Scientist: The target is a PemK-like protein, with this sequence: MTIQNKQILKASKNFEKVHSTFKNNNKFRFLPNWLEKESNLFLSETQNTSKSYNVLKRGSLIFVDFGINIGSELSNRHWAVVLNKNDSPKSRNLTVLPISSKEKKFSVMIDEVIQQKSKRFLLPILDKIGFDYFPIIHYALTEITPFDLGSAEEIYQEFLIQYGDAYNSESAKEIYDNGAGMEKVENTNRKLKDLVNHYQRFNKISYAKCDQIKTISKDRIIYINELDPCGKIKVSDETLDRIDEKLKELYLKN

The starting minibinder is: MDFEELFAKFFAALRRFMDNPTEDNKEELMEVFEELFKKFGLDNPDFIDSFKAVLEFLKSSTEDDQ

The predicted pose of the binder on its target:
Amino acid sequence: MTIQNKQILKASKNFEKVHSTFKNNNKFRFLPNWLEKESNLFLSETQNTSKSYNVLKRGSLIFVDFGINIGSELSNRHWAVVLNKNDSPKSRNLTVLPISSKEKKFSVMIDEVIQQKSKRFLLPILDKIGFDYFPIIHYALTEITPFDLGSAEEIYQEFLIQYGDAYNSESAKEIYDNGAGMEKVENTNRKLKDLVNHYQRFNKISYAKCDQIKTISKDRIIYINELDPCGKIKVSDETLDRIDEKLKELYLKN
Amino acid sequence: MDFEELFAKFFAALRRFMDNPTEDNKEELMEVFEELFKKFGLDNPDFIDSFKAVLEFLKSSTEDDQ
């Protein structure tokens, strides 16, 4: 066993002791989860994975796993405000301001509760449930027996215009016969429920911590699923102006 | 109600809720959703409750609307 292998084993024993001693601590109770995630991220770096990242705009809100860090450095999962003016798919890093529910010196209040901001982005995702059903209705109308859509006629025509060219009657017949459309609805609903469970927790007035500016890897960003509006939700321009003023106060000569 | 007509009714109720997420439109959508699920034999109370929770979260209140 090399000296470096003994150092890794000793660190593992220290982590175990810290976690077992402080199981109820708000930071160290999550140490095993973070260590496993961090180790997997390091392994991914050795595997020549994709180098394309989402592009985030200044003022975007992202949910970040800051991990378990030293002393009073920020740890755990927090929302954060993106500060970068120019981001690209090739850039791995972002500079951000973490968000907290506690008002502190040099904090800037976020213009709206994150829970409320999320509703405007999650509501349109219900359209995907309508899309899941479109092949079934279209197949029935065109290949089985026409029926009166009644009040649904305008909505069907919208879907026909938007999705009709992508229609495949063999696939639609299979979905119709096997009820697979309900399975798609169940999957979409489960993804939406996971997002609701996530966003409903962020129902307090929040503050950007301008004295805790950080550069992070985009690999720390948590997306609940592919429907998650994380990174698309933004603070207002007025909030960004107040952040700019506070950052000038804290870090710049003028 | 015929299977196909029930899907068409679901489309309409879903669009009405998306356009105007009121309590009345939520209740209409839930009624159609539950009927549709019973018709398929996929009567899963946990799934029905889950969809209701999604709609309840997305529903606007009259105080929040303008």

Every structure and outcome here is computed, not measured.

The first round is A53→E + F57→I in the binder. A53 touches target K193, and F57 lies against target Q115, K119, V196 and Q200. Does this do anything to predicted binding?

Colleague: Yes, it weakens it, and no reliable pose emerges. Isoleucine may cover less of that patch than a ring does, but either substitution could be responsible.

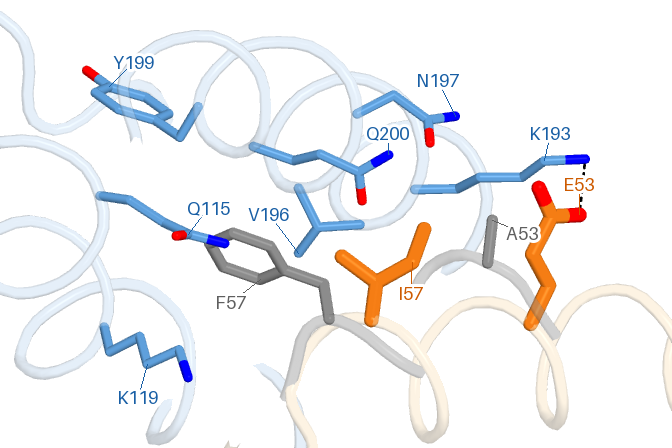
Binder F57→I + A53→E near target K119, K193 and V196, with old side chains gray, new ones orange and target residues blue. The close-ups each come from a single predicted structure, whose polar contacts are dashed; the text follows the consensus of the predictions, so the two can differ.

Scientist: Next is L14→W + P21→W + F47→K + F57→H. On the target, L14 contacts L126 and I129, P21 grazes L123, F47 meets V185, E186 and N189, and F57 sits as before. Say whether predicted binding rises.

Colleague: It doesn't; it falls sharply, with no dependable placement. Making two aromatic contacts polar while adding bulk elsewhere could be too disruptive.

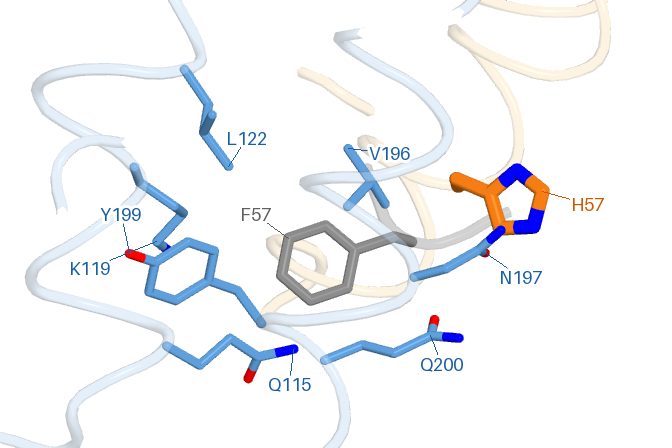
F57→H near target Q115, K119 and V196.

Scientist: Take L36→M + L42→Y + F47→Y + L58→M. Both L36 and L42 touch target M182, F47 lies on V185, E186 and N189, and L58 on L122, L123 and L126. What's expected against the incumbent?

Colleague: Likely much impaired. The pose is uncertain, so these fairly conservative substitutions can't be judged separately.

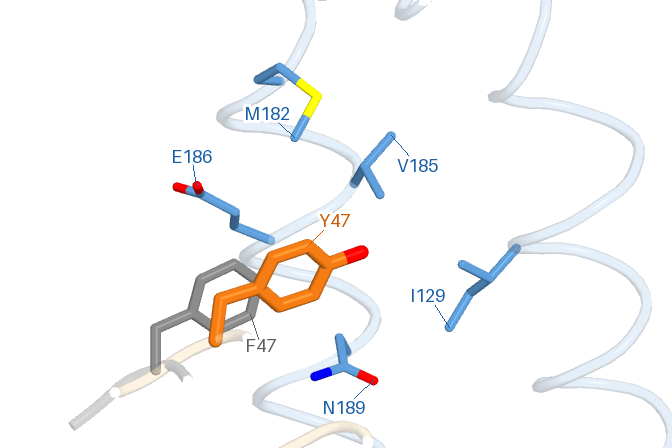
F47→Y near target V185, E186 and N189.

Scientist: In F3→N + F37→D, F3 starts against target I136 and Y176, and F37 against M182. Any predicted effect?

Colleague: Not really, it's neutral. The binder shifts, N3 touches target L141 and hydrogen-bonds to T145, and D37 has no lasting contact. Both rings seem dispensable, perhaps because new contacts compensate.

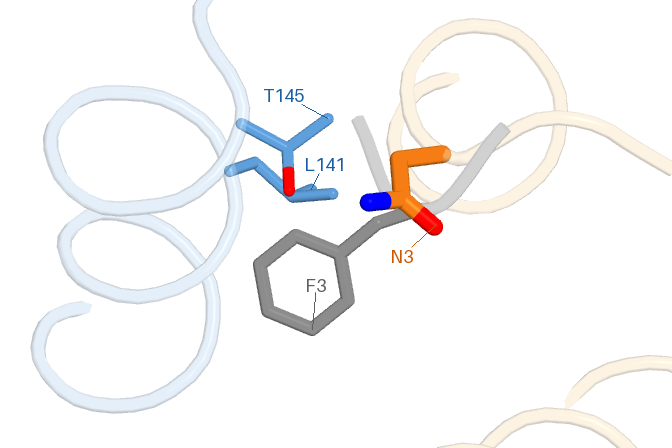
F3→N near target L141 and T145, with the old binder laid onto the new pose.

Scientist: What about M18→W? That first-helix methionine rests on target P124, L126 and D127. Does modelled binding go up?

Colleague: No, it drops steeply, and the binder finds no convincing position. A broad, rigid indole is probably too large there.

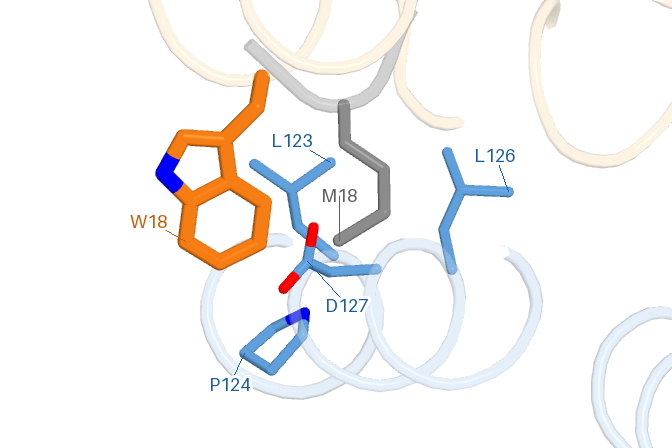
M18→W near target P124, L126 and D127.

Scientist: Now L14→F, one helical turn away, where leucine touches target L126 and I129. What's the expected outcome?

Colleague: Likely improved, and it becomes the incumbent. F14 meets target L126, G130 and F134. Glycine has no side chain, so G130 plausibly leaves room for a flat ring. The pose also shifts: the binder leaves target Y176, F3 reaches L141, and F7 gains F134 and H138.

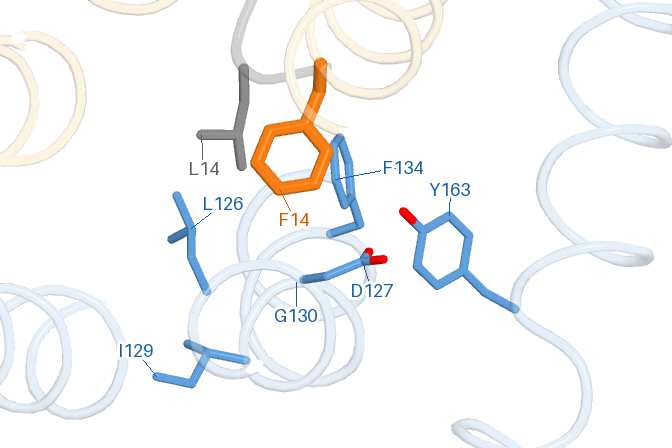
L14→F near target L126, G130 and F134.

Scientist: Consider R15→P + F37→P + F40→I + V54→W. R15 forms a salt bridge with target D127, F37 touches I137, F40 meets L141 and T145, and V54 meets L192 and K193. Does the prediction move?

Colleague: Yes, to much weaker binding, without a trustworthy pose. Prolines may disrupt the first two helices, though the lost bridge or bulky tryptophan could also matter.

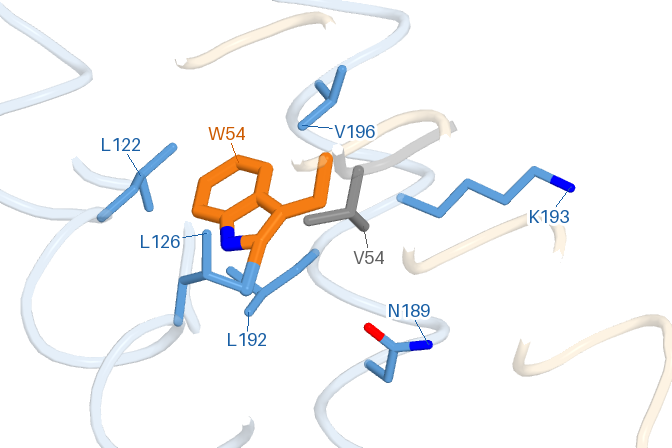
V54→W near target L192 and K193.

Scientist: And R15→K alone, at that bridge to target D127? Say whether it raises predicted binding.

Colleague: It lowers it greatly. K15 holds no steady contact, and binder F37 loses target I137. Charge alone seems insufficient; arginine's reach and forked hydrogen-bonding tip probably suit D127 better.

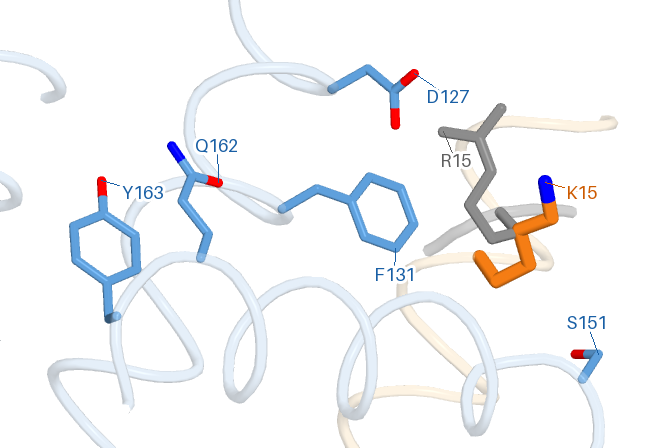
R15→K near target D127.

Scientist: L58→I is in the third helix, where leucine nestles among target K119, L122, L123 and L126. How should it compare?

Colleague: Predicted binding is far poorer, and the placement is unreliable. The two are isomers, so shape is the likely issue: isoleucine branches next to the backbone and may fit this site badly.

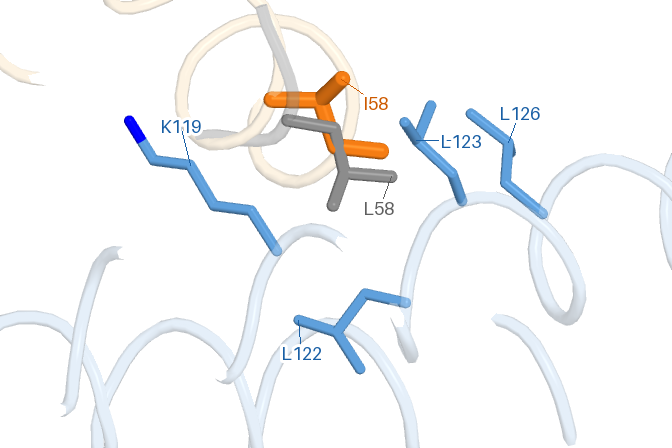
L58→I near target L122, L123 and L126.

Scientist: Then F3→K + F11→Y. F3 contacts target L141 and T142, and F11 contacts F134, E158, F159 and Y163. Any change in modelled binding?

Colleague: Yes, it strengthens, and both carry forward. K3 only brushes L141, while Y11 keeps F134. These sparser contacts don't explain the gain, and neither substitution can take sole credit.

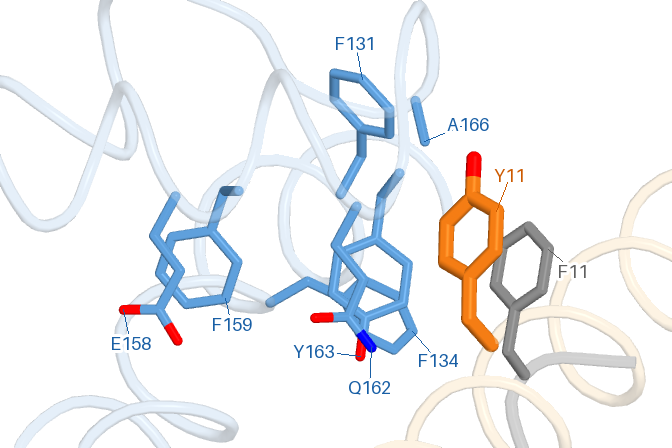
F11→Y near target F134, F159 and Y163.

Scientist: F14→Y adds a hydroxyl to the ring lying on target L126, D127, G130 and F134. Does predicted binding increase?

Colleague: No, it decreases. Y14 hydrogen-bonds to the backbone of L126 and G130, but binder F51 loses target N189. Burying the hydroxyl may cost more than those bonds repay.

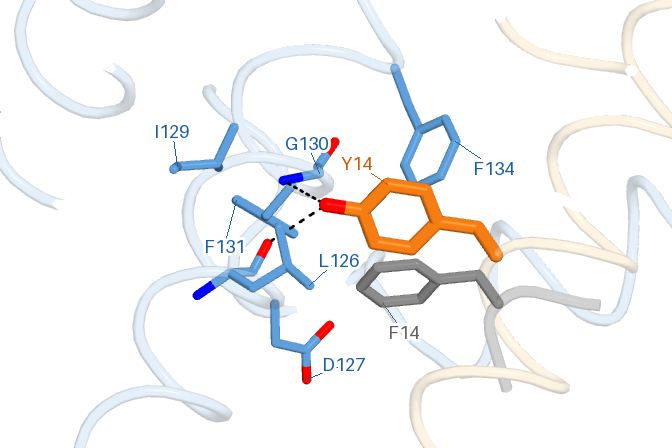
F14→Y near target L126, G130 and F134.

Scientist: Give me the expectation for F10→I + Y11→F + F17→L + L36→Y. F10 and Y11 both touch target F134, F17 skims L123, and L36 meets L141.

Colleague: Likely far weaker than the incumbent, with no settled pose. Altering both neighbors of F134 might contribute, but this doesn't isolate the value of Y11's hydroxyl.

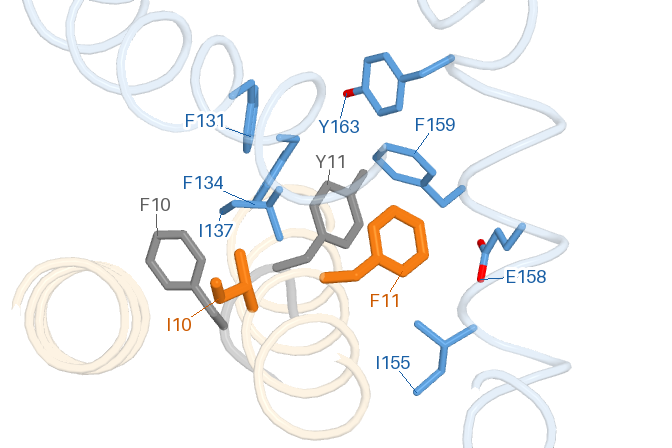
Y11→F + F10→I near target F134, I137 and F159.

Scientist: Next, E4→Q + F7→A + S50→N + F51→M. E4 hydrogen-bonds to target H138, F7 spans F134, I137, H138, L141 and F159, S50 touches K193, and F51 touches N189. Is predicted binding affected?

Colleague: Yes, it's weakened. Q4 grazes target D148, A7 retains only L141, N50 keeps K193, and M51 moves to L126. Losing F7's broad hydrophobic contact is a plausible cause, though unproven.

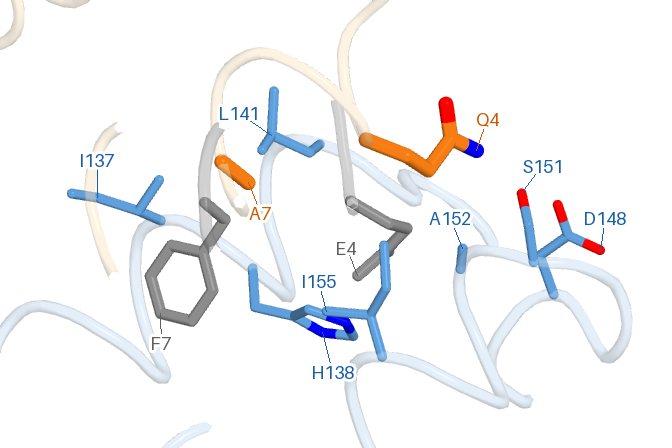
E4→Q + F7→A near target H138, L141 and D148.

Scientist: In L55→I + D64→S, L55 hardly reaches target L126, and D64 has no stable contact. Does computed binding improve?

Colleague: It doesn't; it's flat, so the incumbent stays. Both remain peripheral, which probably explains the tolerance.

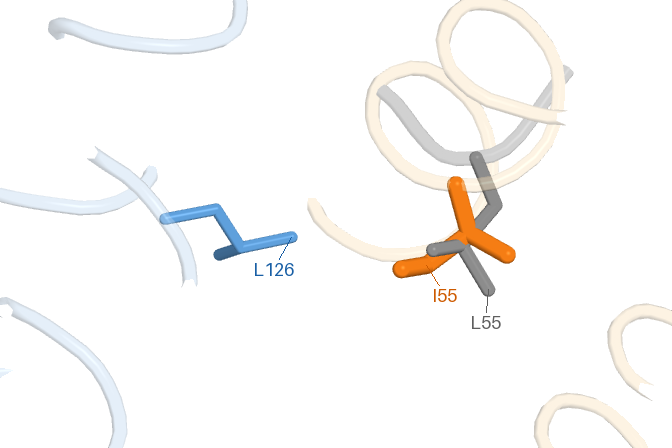
L55→I near target L126.

Scientist: How about E4→S + S50→F? E4 has its hydrogen bond to target H138, and S50 sits against K193. What's expected?

Colleague: Likely much impaired. S4 hydrogen-bonds to target D148's backbone, and F50 spreads over N189, L192 and K193. But binder F47 loses target M182, V185 and N189, so the new ring may be displacing a more useful one.

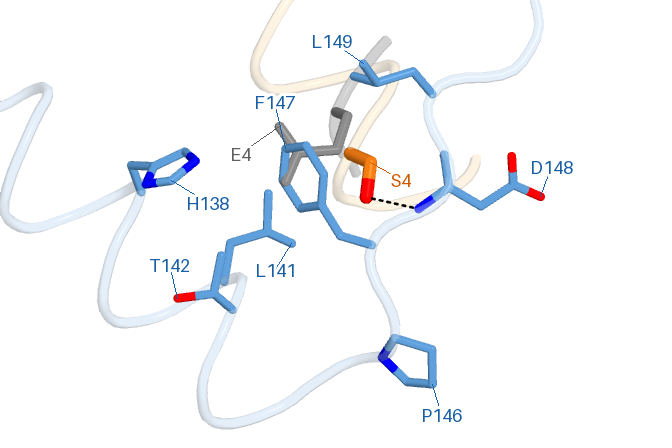
E4→S near target H138, F147 and D148.

Scientist: Take M18→I + F37→Q + S50→N + V54→I. M18 touches target L123, L126 and D127, F37 meets I137 and M182, S50 meets K193, and V54 meets L192 and K193. Any predicted difference?

Colleague: Yes, binding strengthens, making this the incumbent. I18 and N50 keep the same partners, Q37 just brushes target Y133, and I54 adds L126 and N189. Binder N44 also gains a hydrogen bond to target E186. Fuller packing at 54 may help, but the credit belongs to the set.

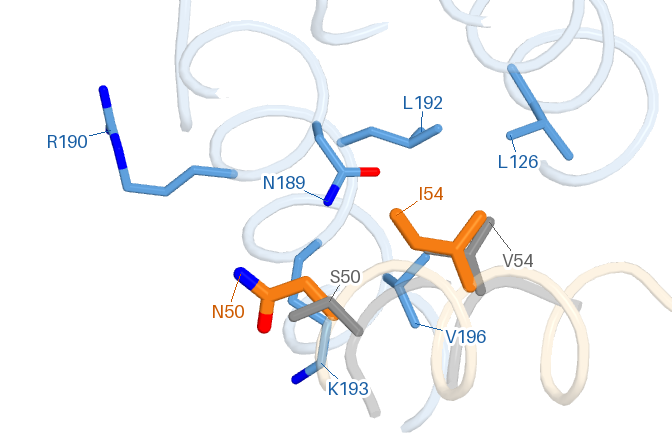
V54→I + S50→N near target L126, N189, L192 and K193.

Scientist: Now E4→Q by itself, with E4 resting on target T142 and L149. Does it raise predicted binding?

Colleague: No, it's about level, and E4 stays. Q4 touches target F147 instead, suggesting the negative charge isn't essential.

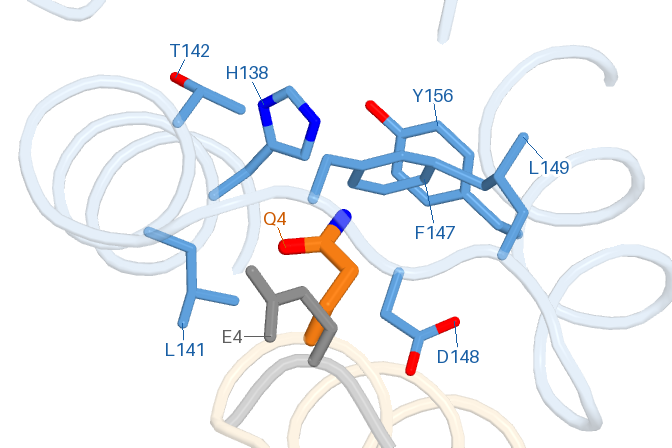
E4→Q near target T142, F147 and L149.

Scientist: Then F14→H + L42→M. F14 covers target L126, D127, G130 and F134, and the loop residue L42 touches L141. What's the expected result?

Colleague: Likely far weaker, with no credible pose. A polar ring at 14 would fit the trouble seen with tyrosine, although M42 may share responsibility.

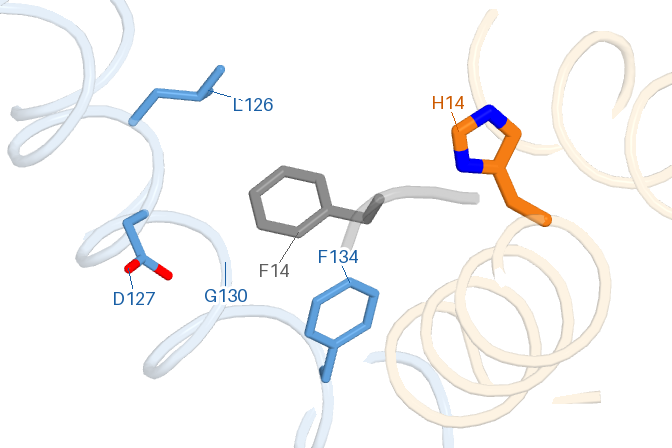
F14→H near target L126, G130 and F134, with the variant laid onto the earlier design's pose.

Scientist: Which design is best overall?

Colleague: The one carrying F3→K + F11→Y + L14→F + M18→I + F37→Q + S50→N + V54→I. Its interface is confidently modelled, and it's predicted to bind far better than the start: MDKEELFAKFYAAFRRFIDNPTEDNKEELMEVFEELQKKFGLDNPDFIDNFKAILEFLKSSTEDDQ

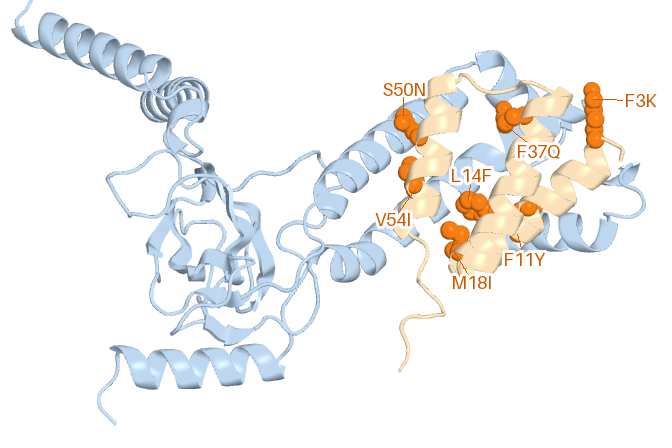
The final complex, target pale blue and binder pale orange, with side chains that differ from the start as orange spheres.

Scientist: So what does this target want from a binder?

Colleague: The predictions favor hydrophobic coverage from the first and third helices. The clearest preferences are phenylalanine at binder 14 over target G130, arginine at 15 for target D127, and leucine at 58 against target L122, L123 and L126.

With less direct evidence, they favor aromatics at binder 7, 10 and 11 around target F134, F47 by target V185 and N189, and F57 by target K119 and V196. Medium aliphatic side chains suit binder 18 and 54, while 3 and 37 accept polar ones.

They disfavor tyrosine at binder 14, lysine at 15, tryptophan at 18 and isoleucine at 58, and possibly helical prolines or a bulky ring at 50. At the central contacts, fit appears to matter more than chemical resemblance or extra hydrogen bonds.